Designing a Minibinder Against an NAD(P)/FAD-Dependent Oxidoreductase

The target was an NAD(P)/FAD-dependent oxidoreductase from Hyphomicrobiales, possibly a single domain of it, and the starting design was a helical minibinder of 67 residues.

Target sequence: MSGDDYFIDTVIVGAGVIGVAIARELASRGLDVLVLDQEKAAGQHQSSRNSGVIHAGFYYSENSLKAKLCHEGKQQLYRFAEQRNIPHKRVGKIVVATEDRETAKLQTMQARAQACGITDVDMLTGAELRRMEPELTGAAGLWSPSTGVIDVMALLQALELDAASHGATFALSSRVLNLSRHKGHWSLTVDSGGSLTRLGCRVLINSAGIEAPQLAARIEDMPSNLIPESYLARGNFFTCQGGTPFSHLIYPLPGPIGLGVHLTLDLDGQAKFGPDVEMVDRISYDVDPQRADAFYSSIRTFWPGLKEGRLMPAYSGIRCKIGKPGDPQDWIIQTAATHGLEGLVNLFGIESPGMTCCLALAHSVAEQLAAEGLMREIR

Starting design: MRPLKEVYEEAKEEYGDDAPVKLLDYYYQIADALEEVGDIDALEETQEEYKEMRKVIEREARRRKRR

Backbone model:
């Protein structure tokens, strides 16, 4: 392309799990793919700073992308992890009702899951809870045996290897500054350690995660009203000094006393509590130790044995929330069908359960590009 | 069931001008937790409650401008 230093058919901005899953999918379909990321390594934000949970697919709004993709996405992800020997474990999750009056909520949730095709979720009596988790306080539970944990960085590496085996390439430490529209292609100014390069592409995929709205705002001719308002939400995690007695993921029902702080386990069985939600005005991964106070209150609703002083700051992650509670907040996959800009795909608001859905979501992106006539191989 | 104005006044007493941000944190925390357990009915109720809380916050902000 005239004026560009290089041309690659398809450019993906962002090397998180979603971006690399899309790279794998598109490269396997014959597109020439380059993935750019401003960080020195793939997965430095949401992908490396999350709970690592493979969600069971309890559906949300009936027509949401989350609902449509999560059940199948879970099955695809487990199959991929098995086929690629990615460390993972079906630990199982217990949703806990700490009071008798909440038992009806669990029954409603089970019925709703069954209506959406999720049939492996079972009620637990208080006696069954105590047998499974002797230190747990609860009146009843909802058991999800297919909920698990995965080594997210190993998943990312396996996706990268698959993408590379189909010819995809990766350029890390490469920040996209400007994006302009030309006849039949996109032109990007890329900063790699102070060196500026102009890169042309036919298909441009904005998978920049927490920075995706800001990147979209720099795309020439992108309608500003199609870029969602976004907010940075820090999720803080705490570990427990001396360990915990739990062998399953524990998710208490939120209520007047407890904020619903989750207990998750890593693959070695080490517990972490969180995340909470802290709205921030800039990307920062500090964990304020004083936030532990609310964690003690929440955790003690299901684990009254938690002694003072045992919670230690661990890490945090940043999520890009689109909208406020009550605003439309579903994942957004925007193609020319919405914004009118051929070859551009914007991905906004893809947080939990985005990792679980990464393969299904990549397939959805590829199918939407195919429907627009963009999946032809380059000759 | 507590009136939202009382909830807001308590947040103002504790957090002052930070009350709107602290309330947003609280509602996001509850909404995220409800979504992660799959309690969709309670999630929708929480989201509607925050919409009403936003109206309370906005009304209070207008009162401050008229001082």
């Amino acid at each position: 392309m005239s004026g560009d230093d290089y041309f690659i058919d398809t450019v993906i901005v962002g090397a998180g799990v979603i971006g690399v899953a899309i790279a794998r999918e598109l490269a396997s379909r014959g597109l020439d793919v380059l993935v750019l990321d401003q960080e020195k390594a793939a997965g430095q934000h949401q992908s490396s700073r999350n709970s690592g949970v493979i969600h069971a697919g309890f559906y949300y709004s009936e027509n949401s992308l989350k609902a449509k993709l999560c059940h199948e996405g879970k099955q695809q992800l487990y199959r991929f992890a098995e086929q690629r020997n990615i460390p993972h474990k079906r630990v199982g999750k217990i949703v806990v009702a700490t009071e008798d009056r909440e038992t009806a909520k669990l029954q409603t949730m089970q019925a709703r899951a069954q209506a959406c095709g999720i049939t492996d979720v079972d009620m637990l009596t208080g006696a069954e809870l105590r047998r499974m988790e002797p230190e747990l306080t609860g009146a009843a539970g909802l058991w999800s045996p297919s909920t698990g944990v995965i080594d997210v960085m190993a998943l990312l590496q396996a996706l990268e290897l698959d993408a590379a085996s189909h010819g995809a390439t990766f350029a890390l430490s490469s920040r996209v500054l400007n994006l302009s529209r030309h006849k039949g292609h996109w032109s990007l100014t890329v900063d790699s350690g102070g060196s500026l390069t102009r890169l042309g592409c036919r298909v441009l995929i904005n998978s920049a995660g927490i920075e995706a709205p800001q990147l979209a705002a720099r795309i020439e001719d992108m309608p500003s009203n199609l870029i969602p308002e976004s907010y940075l939400a820090r999720g803080n995690f705490f570990t427990c000094q001396g360990g915990t007695p739990f062998s399953h993921l524990i998710y208490p029902l939120p209520g007047p006393i407890g904020l619903g702080v989750h207990l998750t386990l890593d693959l070695d069985g080490q517990a972490k509590f969180g995340p909470d939600v802290e709205m921030v005005d800039r990307i920062s991964y500090d964990v304020d130790p004083q936030r532990a106070d609310a964690f003690y209150s929440s955790i003690r609703t299901f684990w009254p044995g938690l002694k003072e002083g045992r919670l230690m700051p661990a890490y945090s992650g940043i999520r890009c929330k689109i909208g406020k509670p009550g605003d439309p907040q579903d994942w957004i996959i925007q193609t020319a069908a919405t914004h009118g800009l051929e070859g551009l795909v914007n991905l906004f608001g893809i947080e939990s359960p985005g990792m679980t859905c990464c393969l299904a979501l990549a397939h959805s992106v590829a199918e939407q590009l195919a429907a627009e006539g963009l999946m032809r191989e380059i000759r | 069931m507590r009136p939202l104005k009382e909830v807001y006044e308590e947040a103002k007493e504790e957090y002052g001008d930070d009350a709107p941000v602290k309330l947003l944190d609280y509602y996001y925390q509850i909404a995220d937790a409800l979504e992660e357990v799959g309690d969709i009915d309670a999630l929708e109720e929480t989201q509607e409650e925050y919409k009403e809380m936003r109206k309370v916050i906005e009304r209070e902000a207008r009162r401050r401008k008229r001082r």

Every structure and effect on binding described here came from computation, and none from experiment.

The binder lay mainly against target loops. Along its second helix, Leu24, Asp25, Tyr28 and Gln29 met the target's stretch from Asp276 to Met279, while Tyr26 rested on target Leu259. Further along, binder Asp32 paired with target Arg319 and Lys321, and binder Glu35 with target Lys66. The third helix reached the target's Tyr60, Arg112 and the loop from Lys324 to Asp327. Each candidate carried one mutation and was compared with the parent sequence, meaning the best design up to that point.

1. Due to leucine in place of Gln47, in the binder's third helix, the predicted interaction was undermined. Glutamine had lain against target Pro325 and Gly326, whereas leucine touched Gly326 and Pro328. Binder Leu24 also lost Pro325, and binder Tyr28 lost its hydrogen bond to the backbone of target Gly323. The new hydrophobic contact apparently did not make up for these losses, and the mutation was dropped.

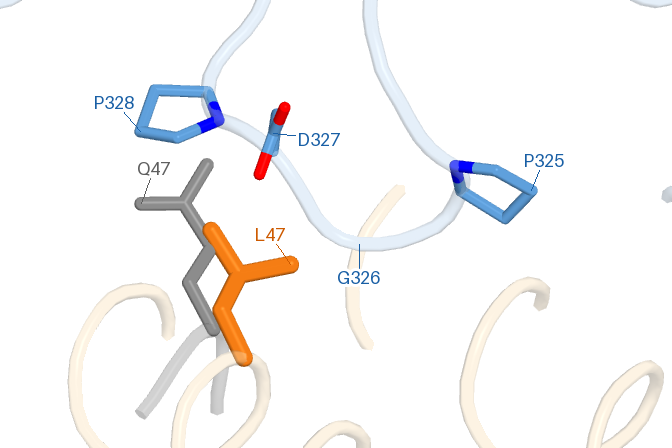
Leucine (orange) in place of binder Gln47 (gray), with target residues Pro325 to Pro328 in blue. The close-ups each come from a single predicted structure, whose polar contacts are dashed; the text goes by what most predictions agree on, which may be fewer bonds.

2. With tryptophan in place of Ile40, at the start of the third helix, computed binding was worse. Isoleucine had fitted against target Tyr60 and Arg112. Tryptophan kept Arg112 but exchanged Tyr60 for Ser61, and binder Leu24 and Tyr28 lost contacts farther away. The bulky ring may have nudged the whole binder out of position, and isoleucine stayed.

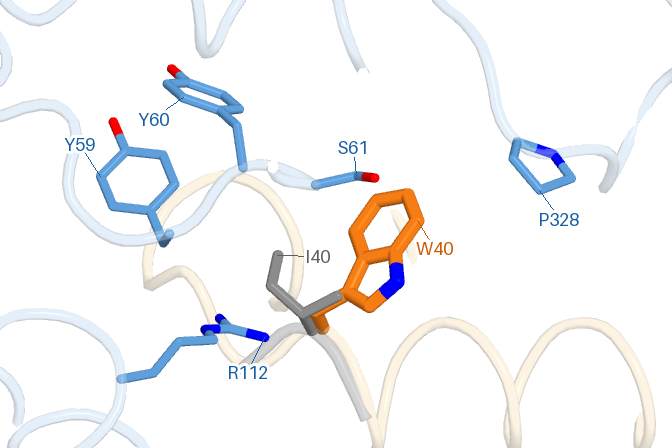
Tryptophan in place of binder Ile40, near target Tyr60, Ser61 and Arg112.

3. Leucine in place of Tyr26, in the second helix, seemed to help binding in the model. Tyrosine had leaned on target Leu259, while leucine only grazed Gly258, so direct contact did not explain the gain. Next door, however, binder Tyr27 gained contact with target Gly326 and a hydrogen bond to its backbone, although a few contacts elsewhere were lost. The smaller side chain may have let the helix settle differently. This candidate became the parent sequence.

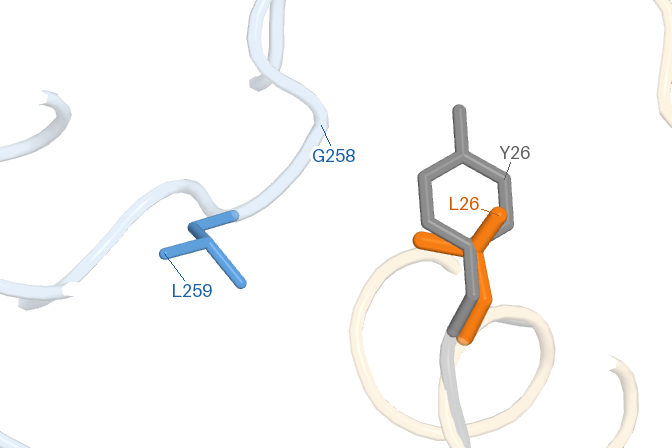
Leucine in place of binder Tyr26, beside target Gly258 and Leu259.

4. Engineered into the parent sequence, aspartate in place of Glu35 preserved predicted binding. The shorter acid, late in the second helix, kept the salt bridge to target Lys66 but no longer reached Tyr60. This suggested that the charge mattered more here than side-chain length. With nothing gained, glutamate was retained.

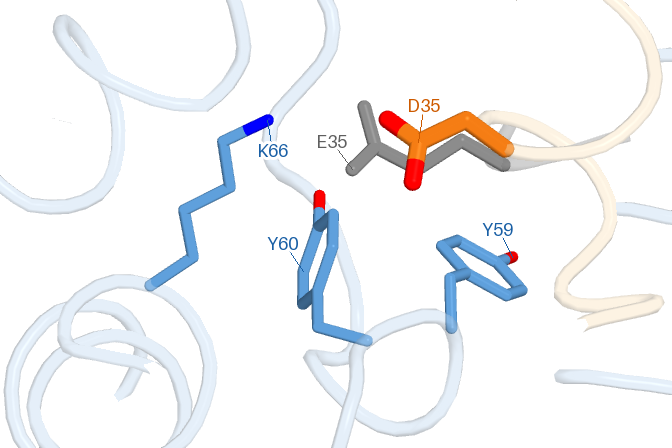
Aspartate in place of binder Glu35, with target Tyr59, Tyr60 and Lys66.

5. The effect of aspartate in place of Ala42, judged against the parent sequence, was a large reduction in predicted binding. This third-helix alanine had only brushed target Lys105, and aspartate formed a salt bridge with it. Far along the interface, though, binder Leu24 lost target Met279 and Pro325, and binder Asp25 lost its hydrogen bond to the Met279 backbone. An attractive local charge pair may thus have cost the fit elsewhere, and it was not kept.

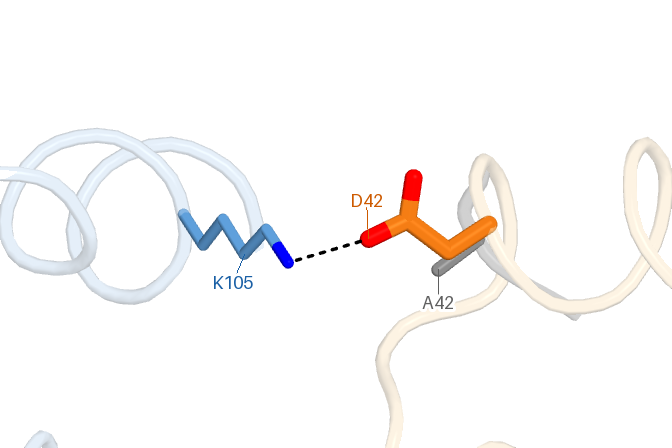
Aspartate in place of binder Ala42, facing target Lys105.

6. With leucine in place of Met1, at the binder's amino terminus, the modelled interaction was undisturbed. Methionine had touched target Gly255, and leucine touched both Pro254 and Gly255. Extra contact from a chain end, which is often mobile, seemed to be worth little, so the parent sequence stood.

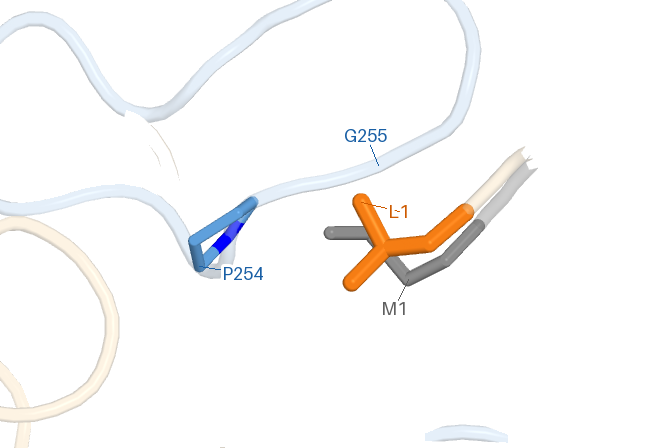
Leucine in place of binder Met1, next to target Pro254 and Gly255.

7. Under tyrosine in place of Gln29, in the second helix, predicted binding was essentially unaffected. Glutamine had hydrogen-bonded to the backbones of target Leu259 and Val277. Tyrosine gave up those bonds but still lay against Leu259, Asp276 and Val277. Either the ring's broad surface compensated or the bonds had contributed little. Glutamine remained.

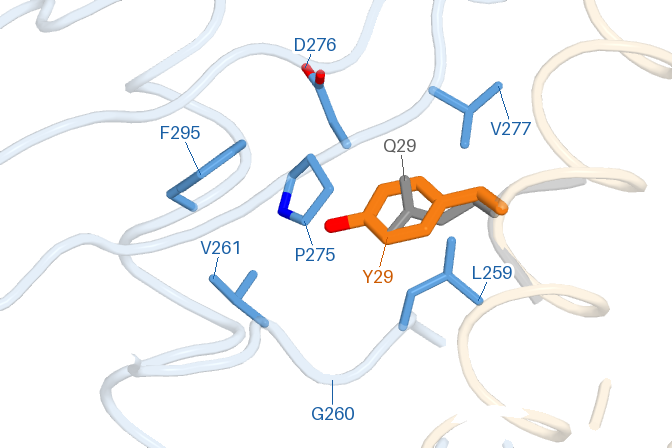
Tyrosine in place of binder Gln29, among target residues including Leu259, Asp276 and Val277.

8. Proline in place of Tyr50 seemed to hurt computed binding badly. Tyrosine had rested on target Pro325 from within the third helix, but the mutant could not be placed reliably on the target. Proline lacks the backbone hydrogen that a helix needs for its internal bonding, so it probably distorted the helix as well as removing the ring. The candidate was discarded.

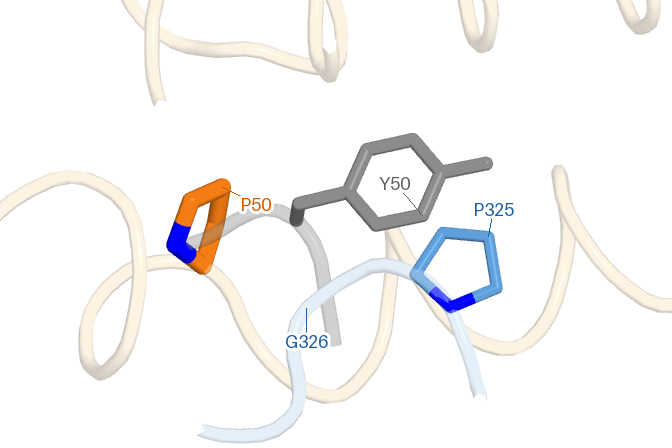
Proline in place of binder Tyr50, laid onto the earlier design's pose near target Pro325 and Gly326.

9. Introduced into the second helix, asparagine in place of Tyr27 loosened predicted binding. Tyrosine had covered target Pro325 and Gly326 and hydrogen-bonded to the Gly326 backbone. Asparagine still made such a bond and touched Pro325, but no longer covered Gly326, and binder Leu24 and Asp25 lost contacts with target Met279. A hydrogen bond apparently could not stand in for the ring, and tyrosine was kept.

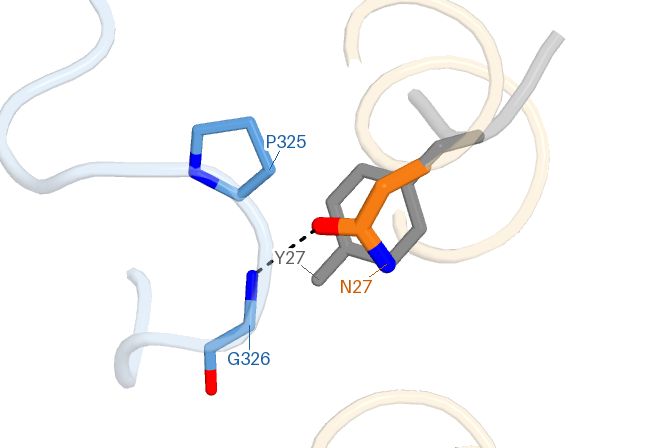
Asparagine in place of binder Tyr27, beside target Pro325 and Gly326.

10. The computed effect of isoleucine in place of Met1 was neutral. Where methionine had lain against target Gly255, isoleucine only skimmed Pro254, Gly255 and Pro256. Since leucine had also made little difference, the terminus appeared indifferent to the shape of its hydrophobic side chain. Methionine stayed.

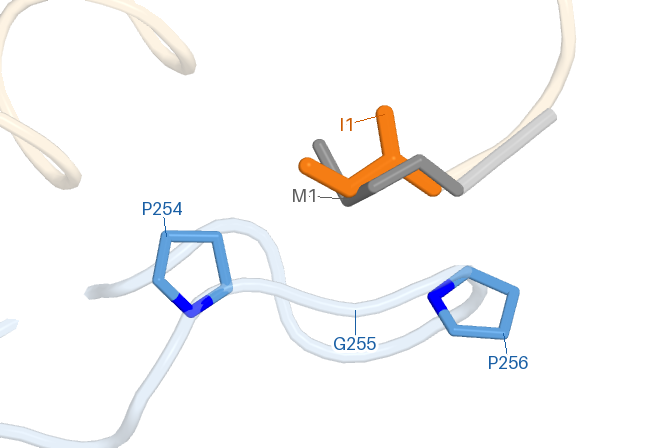
Isoleucine in place of binder Met1, near target Pro254, Gly255 and Pro256.

11. Due to valine in place of Tyr27, the predicted interaction was severely undermined. Tyrosine had spanned target Pro325 and Gly326, but with valine no trustworthy arrangement of the complex emerged. Like asparagine, valine lacks a broad ring to lay over that loop, and its branching near the backbone also suits helices poorly. Both factors may have contributed, and the mutation was rejected.

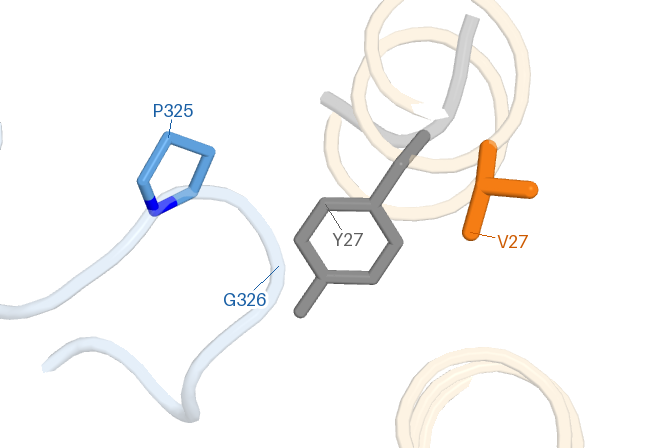
Valine in place of binder Tyr27, with target Pro325 and Gly326.

12. Under asparagine in place of Leu24, in the second helix, modelled binding was worse. Leucine had bridged target Met279 and Pro325, nonpolar residues on separate loops, whereas asparagine reached only Pro325. A small polar amide was presumably a poor partner for the methionine, and leucine was retained.

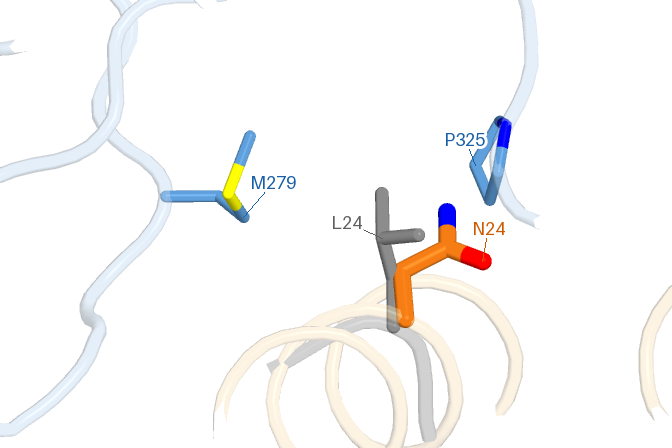
Asparagine in place of binder Leu24, near target Met279 and Pro325.

13. Glutamate in place of Asp25, also in the second helix, seemed to help predicted binding. Aspartate had touched target Met279 and hydrogen-bonded to its backbone. Glutamate did the same while also lying along Val277 and Glu278. Binder Val21 and Leu26 gained contact with target Met279 and Leu259, respectively, although binder Gln29 lost its hydrogen bonds to the target backbone. The extra methylene group probably allowed a fuller fit along the loop, and this candidate became the parent sequence.

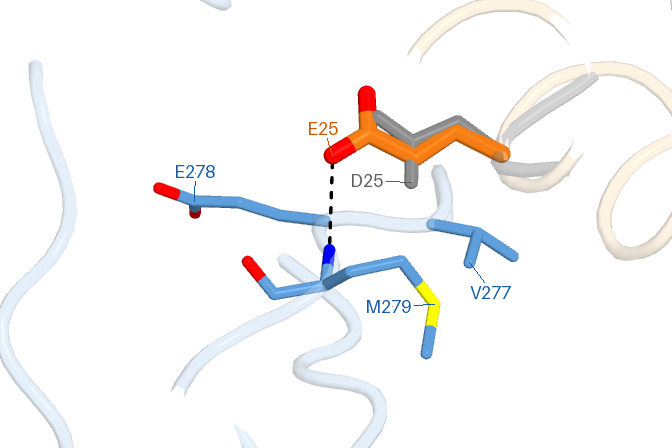
Glutamate in place of binder Asp25, alongside target Val277, Glu278 and Met279.

14. Built into this parent sequence, phenylalanine in place of Tyr27 preserved computed binding. Without the hydroxyl, the hydrogen bond to target Gly326 disappeared, but the ring lay on Pro325 and Gly326. Taken with asparagine and valine, this pointed to the aromatic ring as the useful feature. Tyrosine remained, as the exchange offered no advantage.

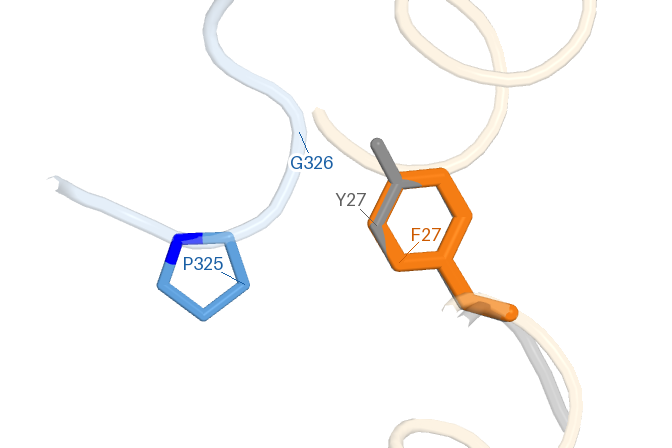
Phenylalanine in place of binder Tyr27, against target Pro325 and Gly326.

15. The effect of tryptophan in place of Arg54, in the third helix, was a reduction in predicted binding. Arginine had touched target Lys324, hydrogen-bonded to the Pro325 backbone and formed a salt bridge with Asp327. Tryptophan lay against Lys324 and Pro325 but supplied neither polar interaction, and binder Tyr27 and Met1 also lost contacts. Losing the charge pair and hydrogen bond was the likely cause, and arginine stayed.

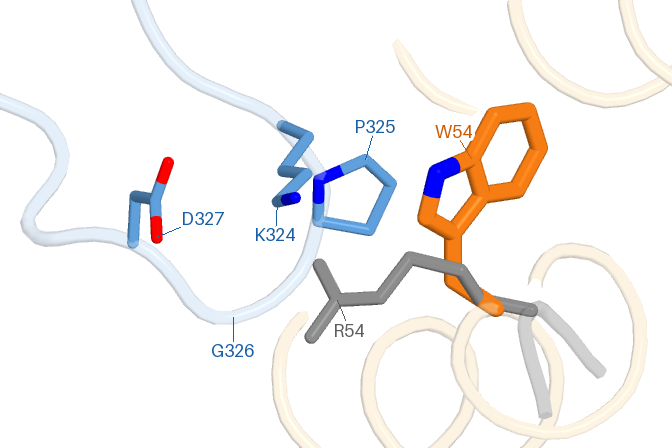
Tryptophan in place of binder Arg54, beside the target loop from Lys324 to Asp327.

16. With serine in place of Ala33, in the second helix, the predicted interaction was undisturbed. Alanine had sat against target Gly260. Serine also touched Pro254 and hydrogen-bonded to the backbones of Leu259 and Gly260. Those bonds may only have repaid the cost of taking a hydroxyl out of water, and the mutation was not adopted.

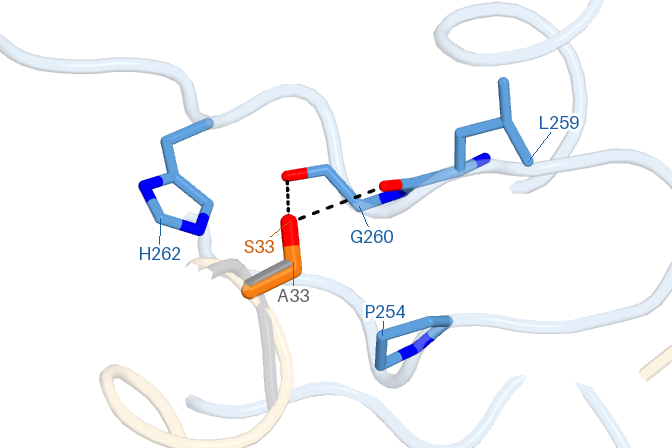
Serine in place of binder Ala33, with target Pro254, Leu259, Gly260 and His262.

The best design was candidate 13, which combined leucine in place of Tyr26 with glutamate in place of Asp25. It was predicted to bind far better than the starting design, and its interface was modelled with confidence.

Final design: MRPLKEVYEEAKEEYGDDAPVKLLELYYQIADALEEVGDIDALEETQEEYKEMRKVIEREARRRKRR

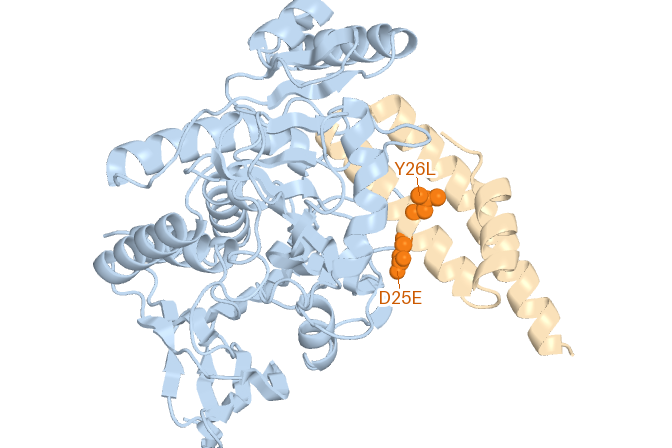
The whole final complex, with the target pale blue, the binder pale orange and the side chains that differ from the start as orange spheres.

For this target, the predictions favored a second helix fitted closely to the loops: hydrophobic leucine at binder position 24 between target Met279 and Pro325, glutamate at 25 along target Val277 to Met279, leucine over tyrosine at 26, and an aromatic ring at 27 against target Gly326. In the third helix they favored keeping the binder's Ile40, Ala42, Gln47 and Tyr50, with arginine at 54 to pair with target Asp327. Either acid served at binder position 35, opposite target Lys66, and positions 1, 29 and 33 tolerated the alternatives tried. The binder's Tyr28, Asp32, Glu36, Val37 and Asp41 also made up the interface, but their preferences went untested.

The predictions argued against proline within the third helix, small side chains at binder position 27, a polar amide at 24, tryptophan at 40 or 54, and aspartate at 42. They did not reward a new hydrogen bond or salt bridge for its own sake, and favored changes that suited the fit of the interface as a whole.